Single mutations in a nanobody modelled against a DUF465 domain-containing protein

The surface that the nanobody covers is formed by two helical stretches of the target, a DUF465 domain-containing protein from a Myxococcota bacterium. It is a mixed surface: a narrow run of nonpolar side chains is bordered by many acidic and basic ones, so a binder meets greasy contacts and charges of both signs within a short distance. All structures and outcomes here are computed: a structure prediction model judges each change by how it scores the interface, and nothing is measured in the laboratory.

Target sequence: MSELLKSELEEKLQVLKIEHQALDKRLIELEKHLSMTTEEQMEAARLKKQKLRKKDEMSIIKDKLKQIEPES

Starting nanobody sequence: QVQLVETGGGLVQTGGSLRLSCKASGRYFRYLVMGWFRQAPGKERDFVAKISKGDGSTTYADSVKGRFTISRDNASNMVYLLMNNLKPEDTAVYYCAASPIYDPLTIYERYYDYWGQGTQVTVSS

Predicted starting complex, target first:
């Protein structure tokens, strides 16, 4: 596996981590509201979908990186 | 951490043009949504324009459509706001901002994690 491919996977993983953390932060802020409006409920649903997708994408990248890293 | 520094503000006559620049630090610039906001005296900070991280699609506030153009140069970590046909109501401090989240929600300032210090634009009659 080339150093370029490993570097690309590591970069994608870091970007996904940053995106996931930002989505999580916004959900926490929304969920501080005592009662969410309909618009806020739709926003939260969008963010939860995006957060789940980023987590799934990170899992795929982590598995690919395990395939190219030596283990002892 | 992303640091943002705006330049290019100043005094300009009504109908004039000005180009704002924003230099970003950091190696993940191309994965950020970049935006411009402005705050007039005594007003809340308002959305002006944003440019996506992917295909570079743009969104503008209705009040600036057709007059302002946002662009980015990922090689130099620069974002630009070209402002044409300026009006006195465009007078404000202009802020460059960045968000890792791509979504229609990034017209709201609460979704931007990184902010510059602002540059003053004053449009005289």
């Amino acid at each position: 596996m080339s150093e370029l491919l490993k570097s690309e996977l590591e970069e994608k993983l870091q970007v996904l981590k940053i995106e996931h953390q930002a989505l999580d932060k916004r959900l926490i802020e929304l969920e501080k509201h005592l009662s969410m409006t309909t618009e806020e409920q739709m926003e939260a649903a969008r963010l939860k979908k995006q957060k789940l997708r980023k987590k799934d994408e990170m899992s795929i990248i982590k598995d690919k990186l395990k395939q190219i890293e030596p283990e002892s | 951490q992303v640091q943002l520094v705006e330049t290019g503000g100043g005094l300009v006559q009504t109908g004039g043009s000005l180009r704002l620049s924003c230099k970003a630090s950091g190696r993940y610039f191309r994965y950020l949504v970049m935006g411009w906001f402005r705050q007039a005296p005594g007003k809340e900070r308002d959305f002006v324009a944003k440019i996506s991280k992917g295909d570079g699609s743009t969104t503008y506030a209705d009040s600036v459509k057709g007059r302002f153009t946002i662009s980015r140069d990922n090689a130099s970590n620069m974002v630009y706001l070209l402002m044409n046909n300026l009006k006195p109501e465009d007078t404000a401090v202009y802020y460059c901002a960045a968000s890792p989240i791509y979504d229609p929600l990034t017209i709201y300032e609460r979704y931007y994690d990184y902010w510059g210090q602002g540059t003053q634009v004053t449009v005289s009659s």

Both chains are numbered sequentially, so the nanobody numbers do not follow an antibody scheme. On the target, the first helical stretch offers Glu11, Val15, Ile18, Glu19, Ala22, Leu23, Lys25 and Arg26, and the second offers Glu43, Arg46, Leu47 and Gln50. In the starting model, CDR1 of the nanobody lies along the beginning of the first stretch: Tyr28 packs against the target's Gln14, Val15 and Ile18, Arg30 pairs with Glu11, and Tyr31 hydrogen-bonds to Glu11. In CDR2, Lys53 forms a salt bridge with the target's Glu19. The long CDR3 reaches both stretches. Each variant below carries one mutation and is compared with the baseline, the best-ranked design up to that point.

1. The first variant carries D113Y, near the end of CDR3, and it ranks lower than the baseline. In the starting model, the nanobody's Asp113 forms salt bridges with the target's Lys25 and Arg26. Tyr113 is not placed with confidence, so its contacts cannot be read reliably. A likely reason for the decrease is the loss of a negative charge opposite two basic residues, which a neutral tyrosine cannot replace. The baseline keeps Asp113.

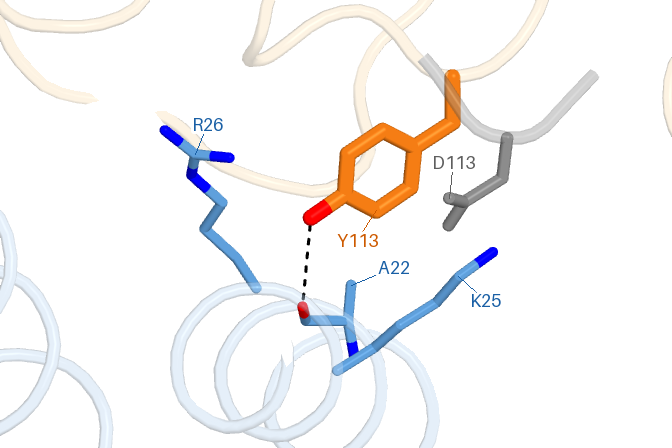
Close-up of D113Y, with the old side chain gray, the new one orange and the target's Ala22, Lys25 and Arg26 blue. Throughout, dashed lines are the polar contacts of just the one model drawn; the text counts only contacts that most of the models share.

2. R110K, also in CDR3, leaves the predicted affinity about where it was. Arg110 of the nanobody forms a salt bridge with the target's Glu43, while its backbone hydrogen-bonds to Arg26. In the model of the variant neither contact remains; Lys110 instead packs against Arg26, bringing two positive charges close together. Those contacts alone would suggest a loss, and they do not explain the unchanged rank. One possibility is that keeping a positive charge in the neighbourhood of Glu43 offsets part of the cost. The mutation is not carried forward.

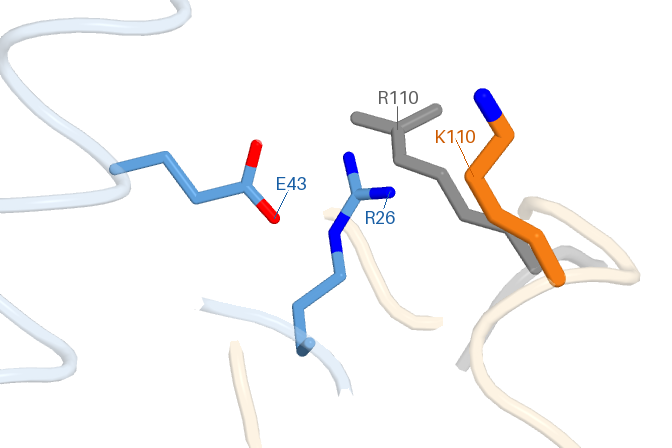
Close-up of R110K, with the target's Arg26 and Glu43.

3. With P100D the predicted affinity decreases. Pro100, in the first part of CDR3, packs against the target's Ile18, Glu19 and Ala22, a patch that is mostly nonpolar but has an acid within it. Asp100 has no reliably modelled position there. The aspartate probably suits the site poorly because it brings a negative charge towards Glu19 and offers little to Ile18 and Ala22. Proline therefore stays in the baseline.

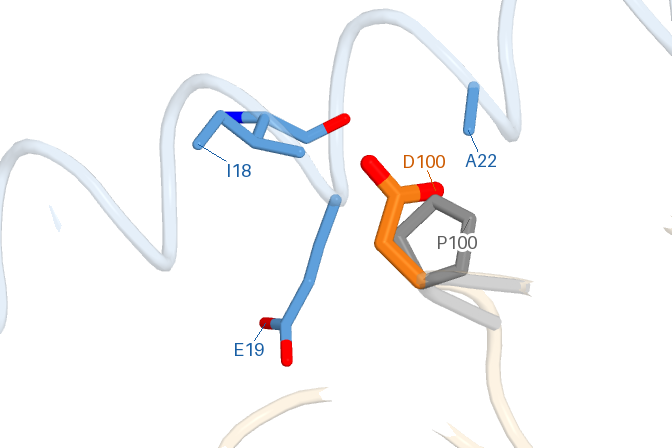
Close-up of P100D, the variant laid onto the earlier design's pose, with the target's Ile18, Glu19 and Ala22.

4. P100H, at the same position, ranks higher than the baseline and is carried forward. His100 still packs against the target's Ile18 and Glu19, although the contact with Ala22 is gone. Elsewhere in CDR3, the backbone of the nanobody's Tyr102 gains a hydrogen bond to the target's Gln50. Histidine plausibly fits this mixed patch because its ring can lie against a nonpolar side chain while its polar character tolerates a neighbouring glutamate. How much of the increase comes from the ring and how much from the new contact at Tyr102 cannot be separated. The new baseline contains His100.

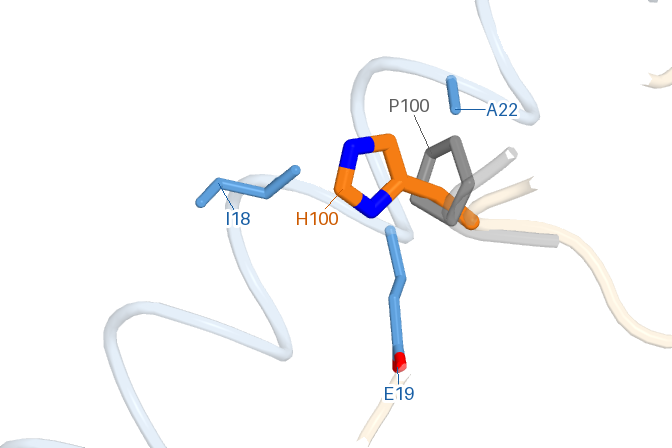
Close-up of P100H, with the target's Ile18, Glu19 and Ala22.

5. Adding L105D to that baseline raises the predicted affinity again. Leu105, in the middle of CDR3, packs against the target's Glu43 and Arg46, two charged residues that give a purely nonpolar side chain little to pair with. Asp105 forms a salt bridge with Arg46, but it also sits close to Glu43, a contact between like charges. The result suggests that the attraction to Arg46 outweighs the repulsion from Glu43. The baseline now carries both P100H and L105D.

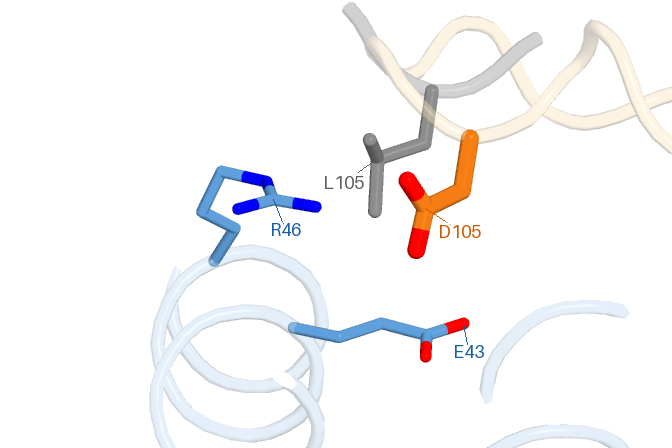
Close-up of L105D, with the target's Glu43 and Arg46.

6. The next variant, D103S, ranks higher and becomes the baseline in its turn. Before the change, the nanobody's Asp103 forms a salt bridge with the target's Arg46 and packs against Leu47. Ser103 gives up both and only grazes Gln50. Other CDR3 residues gain contacts, however: Ile101 now packs against the target's Arg26, Asp105 against Glu43, and Tyr111 against Leu47. A salt bridge is lost, yet the rank improves. Since Asp105 already pairs with Arg46, a second acid nearby may be more burden than benefit. The baseline now contains His100, Asp105 and Ser103.

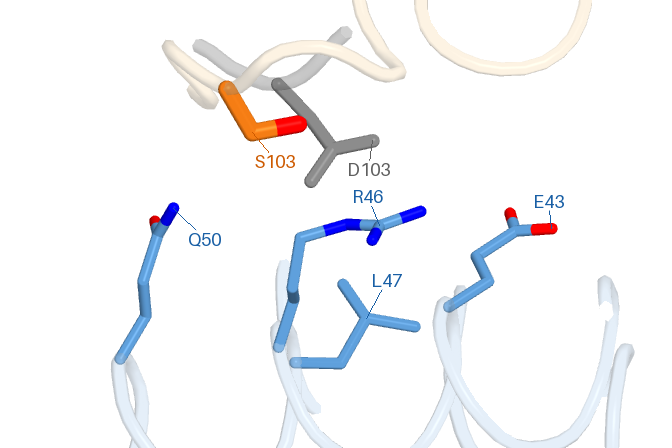
Close-up of D103S, with the target's Glu43, Arg46, Leu47 and Gln50.

7. R110Y returns to the arginine position and lowers the predicted affinity. Arg110 again begins with its salt bridge to the target's Glu43 and its backbone hydrogen bond to Arg26. Tyr110 keeps only packing against Arg26, and the nanobody's Ile101 loses its own contact with that same target residue. The aromatic ring supplies surface but no positive charge to answer Glu43, which is the probable weakness. Arg110 remains in the baseline.

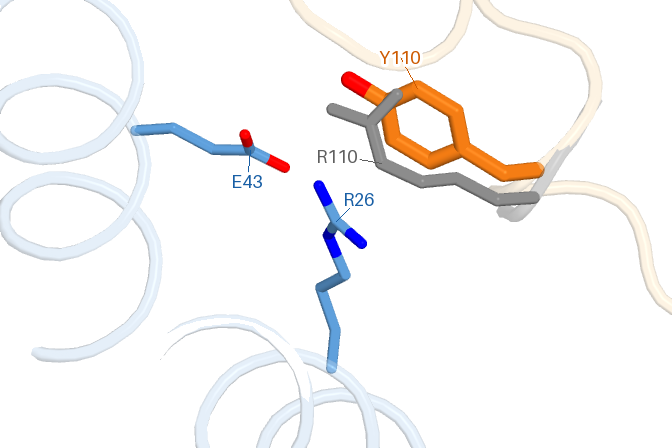
Close-up of R110Y, with the target's Arg26 and Glu43.

8. Y108L makes no clear difference to the rank. Tyr108 is a CDR3 residue with no steady contact to the target, and Leu108 does little more than touch Glu43. Exchanging one side chain that contributes little direct contact for another would be expected to matter little, and the prediction agrees. The baseline is unchanged and retains Tyr108.

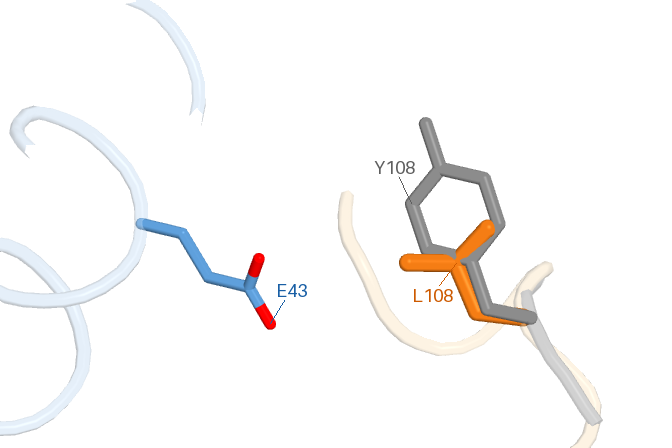
Close-up of Y108L, with the target's Glu43.

9. D105H ranks far lower than the baseline. Asp105 holds the salt bridge with the target's Arg46 while lying against Glu43. His105 still packs against Glu43, but the salt bridge is gone, and the nanobody's Tyr111 no longer packs against Leu47. Histidine carries no negative charge with which to pair with Arg46, and this is a reasonable explanation for the direction of the change, if not for its full size. Asp105 stays.

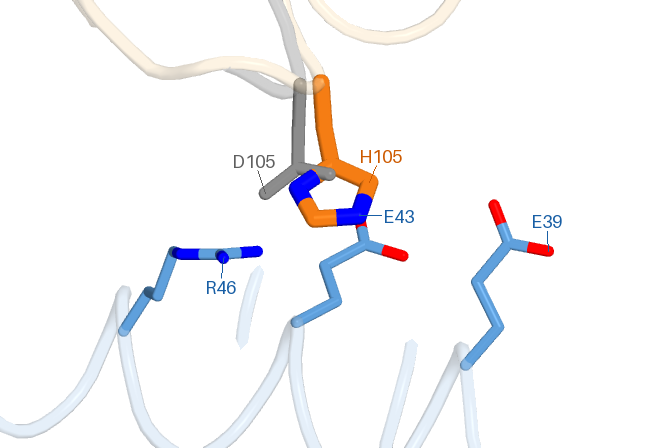
Close-up of D105H, with the target's Glu39, Glu43 and Arg46.

10. For S103M the predicted affinity is essentially unchanged. Ser103 barely meets the target, whereas Met103 packs against Arg46, Leu47 and Gln50. This apparent gain comes with losses beside it: the backbone of Tyr102 no longer hydrogen-bonds to Gln50, and the nanobody's Pro104 no longer packs against Arg46. The gains and losses may roughly cancel, which would explain why a longer, nonpolar side chain brings no net benefit. The baseline keeps Ser103.

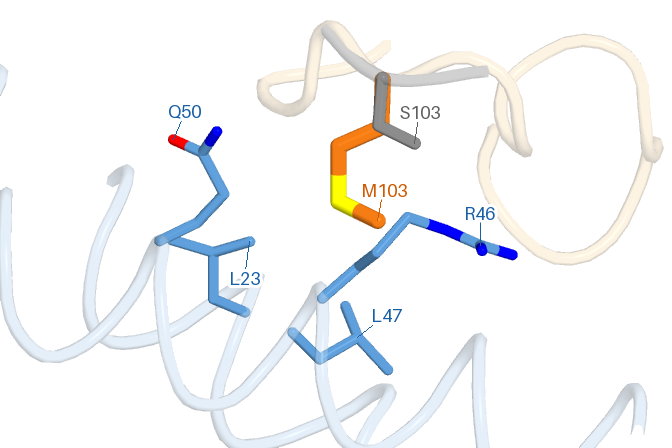
Close-up of S103M, with the target's Leu23, Arg46, Leu47 and Gln50.

11. In CDR1, Y31N causes a decrease in predicted affinity. The nanobody's Tyr31 hydrogen-bonds to the target's Glu11 and packs against both Glu11 and Val15. Asn31 retains only the packing against Val15. Asparagine is polar, but it is smaller than tyrosine and has no aromatic ring, so it probably covers less of this edge of the surface. The baseline therefore continues with Tyr31.

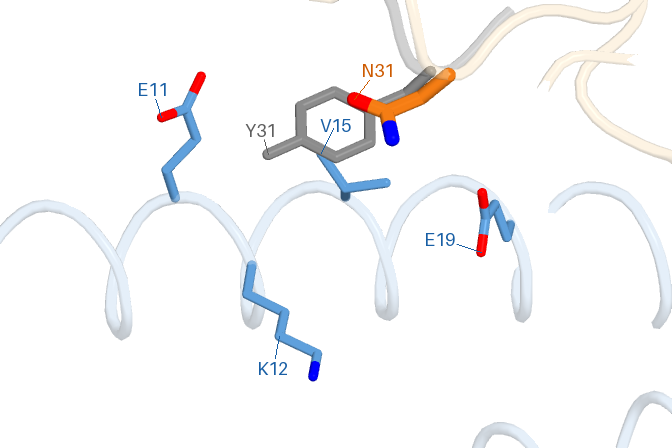
Close-up of Y31N, with the target's Glu11, Lys12, Val15 and Glu19.

12. I101F ranks far lower, even though the new side chain touches more of the target. Ile101 packs against the target's Ala22, Leu23 and Arg26; Phe101 keeps all three and adds Leu47. The neighbouring residues fare less well: the backbone hydrogen bond from Tyr102 to Gln50 is lost, as are the packing of Pro104 against Arg46 and that of Asp105 against Glu43. The bulkier ring may push the surrounding loop out of place. Ile101 is retained.

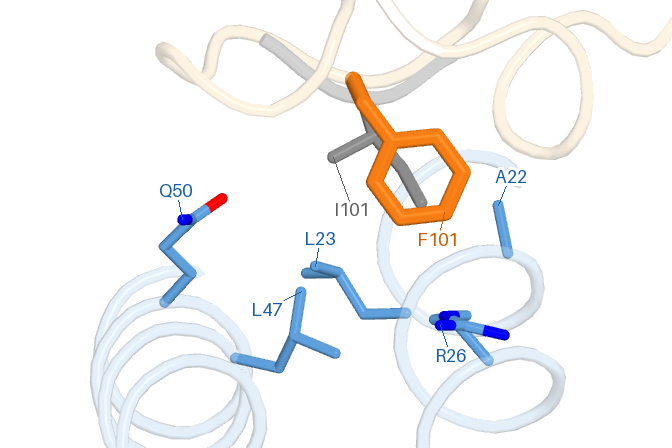
Close-up of I101F, with the target's Ala22, Leu23, Arg26, Leu47 and Gln50.

13. S103G gives a rank close to that of the baseline. Ser103 makes only a marginal contact with the target's Gln50, and Gly103 makes no steady contact at all. In CDR2, the nanobody's Lys53 also no longer lies near the target's Lys54, a pairing of like charges that is unlikely to be missed. Removing so small a side chain appears to cost little because it was doing little. Ser103 remains.

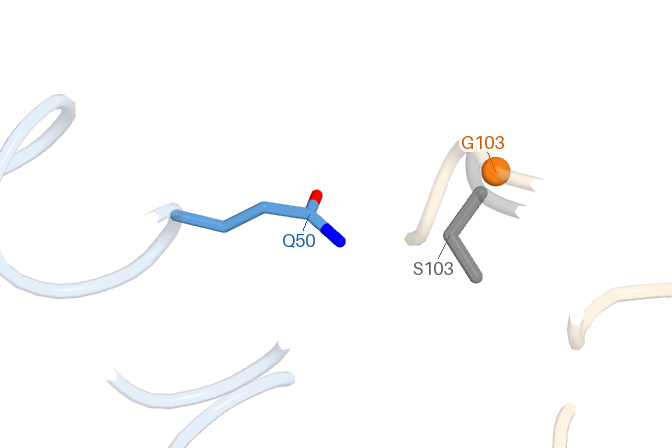
Close-up of S103G, with the target's Gln50.

14. With I101K the predicted affinity falls by a large margin. Ile101 sits against the target's Ala22 and Leu23, with Arg26 alongside. No dependable position is predicted for Lys101, so its actual contacts remain uncertain. The chemistry is nevertheless unfavourable on two counts, since lysine brings a positive charge to a nonpolar patch and towards an arginine. The baseline again keeps Ile101.

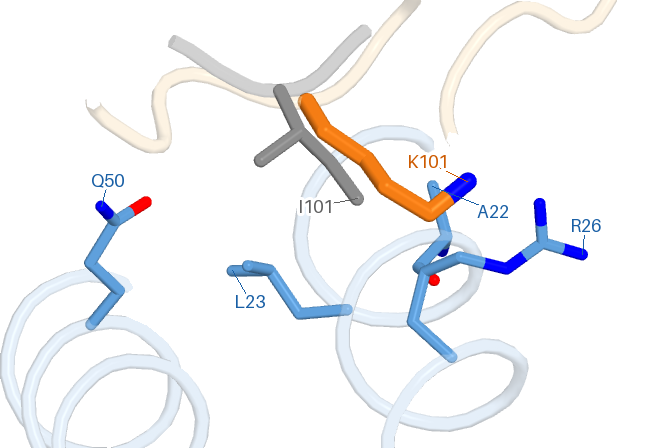
Close-up of I101K, the variant laid onto the earlier design's pose, with the target's Ala22, Leu23, Arg26 and Gln50.

15. R110L ranks lower than the baseline. The salt bridge from the nanobody's Arg110 to the target's Glu43 disappears, together with the backbone hydrogen bond to Arg26. Leu110 makes only slight contact with Arg26, and Ile101 ceases to pack against that residue. As with tyrosine at this position, the likely problem is a neutral side chain where a positive one can balance Glu43. Arg110 is kept.

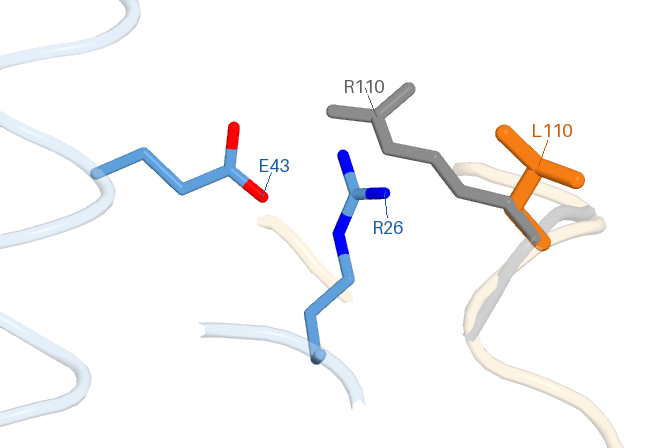
Close-up of R110L, with the target's Arg26 and Glu43.

16. D105Y also lowers the predicted affinity. Tyr105 packs against the target's Glu43 and Arg46, so the side chain still covers both residues, but the salt bridge that Asp105 makes with Arg46 is absent. The nanobody's Ile101 loses its packing against Arg26 as well. Contact area without a negative charge seems to be a poor exchange beside Arg46. The baseline remains as it was, with Asp105.

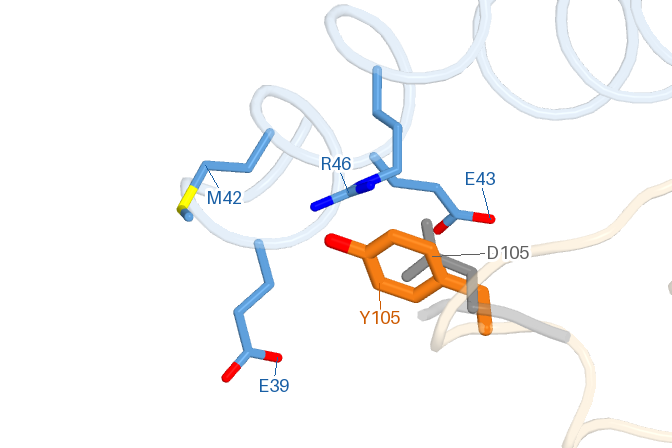
Close-up of D105Y, with the target's Glu39, Met42, Glu43 and Arg46.

The best-ranked design overall is thus the baseline established by D103S, which combines P100H, L105D and D103S. It ranks far higher than the starting nanobody, and its predicted interface is modelled with moderate confidence.

Final nanobody sequence: QVQLVETGGGLVQTGGSLRLSCKASGRYFRYLVMGWFRQAPGKERDFVAKISKGDGSTTYADSVKGRFTISRDNASNMVYLLMNNLKPEDTAVYYCAASHIYSPDTIYERYYDYWGQGTQVTVSS

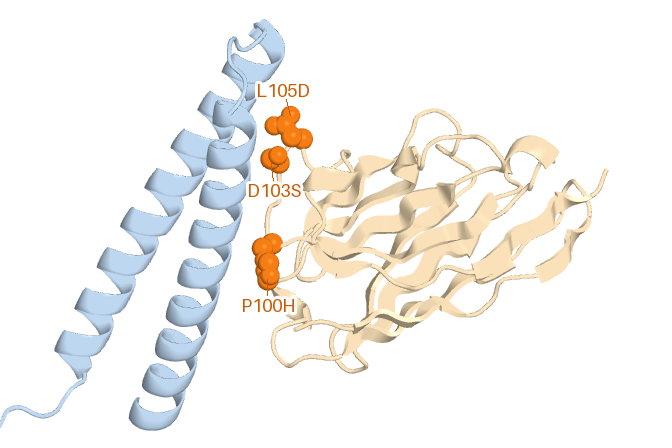
The whole final complex, with the target pale blue, the binder pale orange and the side chains that differ from the start shown as orange spheres.

Taken together, the predictions favor a binder that matches this target's charges one by one and keeps its nonpolar contact compact. At position 101, isoleucine suits the patch around Ala22 and Leu23; both a bulkier aromatic and a positive charge rank far lower. Position 105 favors an acid facing Arg46, since leucine, histidine and tyrosine all rank below aspartate. Position 110 favors a positive charge near Glu43: tyrosine and leucine rank lower, while lysine holds level, though it was tried only in the starting design. Aspartate at 113, opposite Lys25 and Arg26, is preferred to tyrosine, the only alternative tried.

At position 100, beside Ile18 and Glu19, histidine ranks above proline, and aspartate ranks below it. Tyrosine at 31 is preferred to asparagine beside Glu11 and Val15. Position 103 favors an uncharged residue once Asp105 is present, but serine, methionine and glycine are predicted to perform about equally, so extra contact there is not rewarded. Position 108 appears similarly tolerant of tyrosine or leucine. Tyr28, Arg30 and Tyr111 also make contacts in the final model, but they were never varied, so their importance remains an assumption.

What the predictions advise against is an acid near Glu19, a neutral side chain opposite Glu43 or Arg46, and added bulk at position 101 that may disturb the rest of CDR3. More contact is not by itself a sign of a better design here. These preferences rest on single mutations in particular backgrounds, and whether any of the designs binds is still unknown.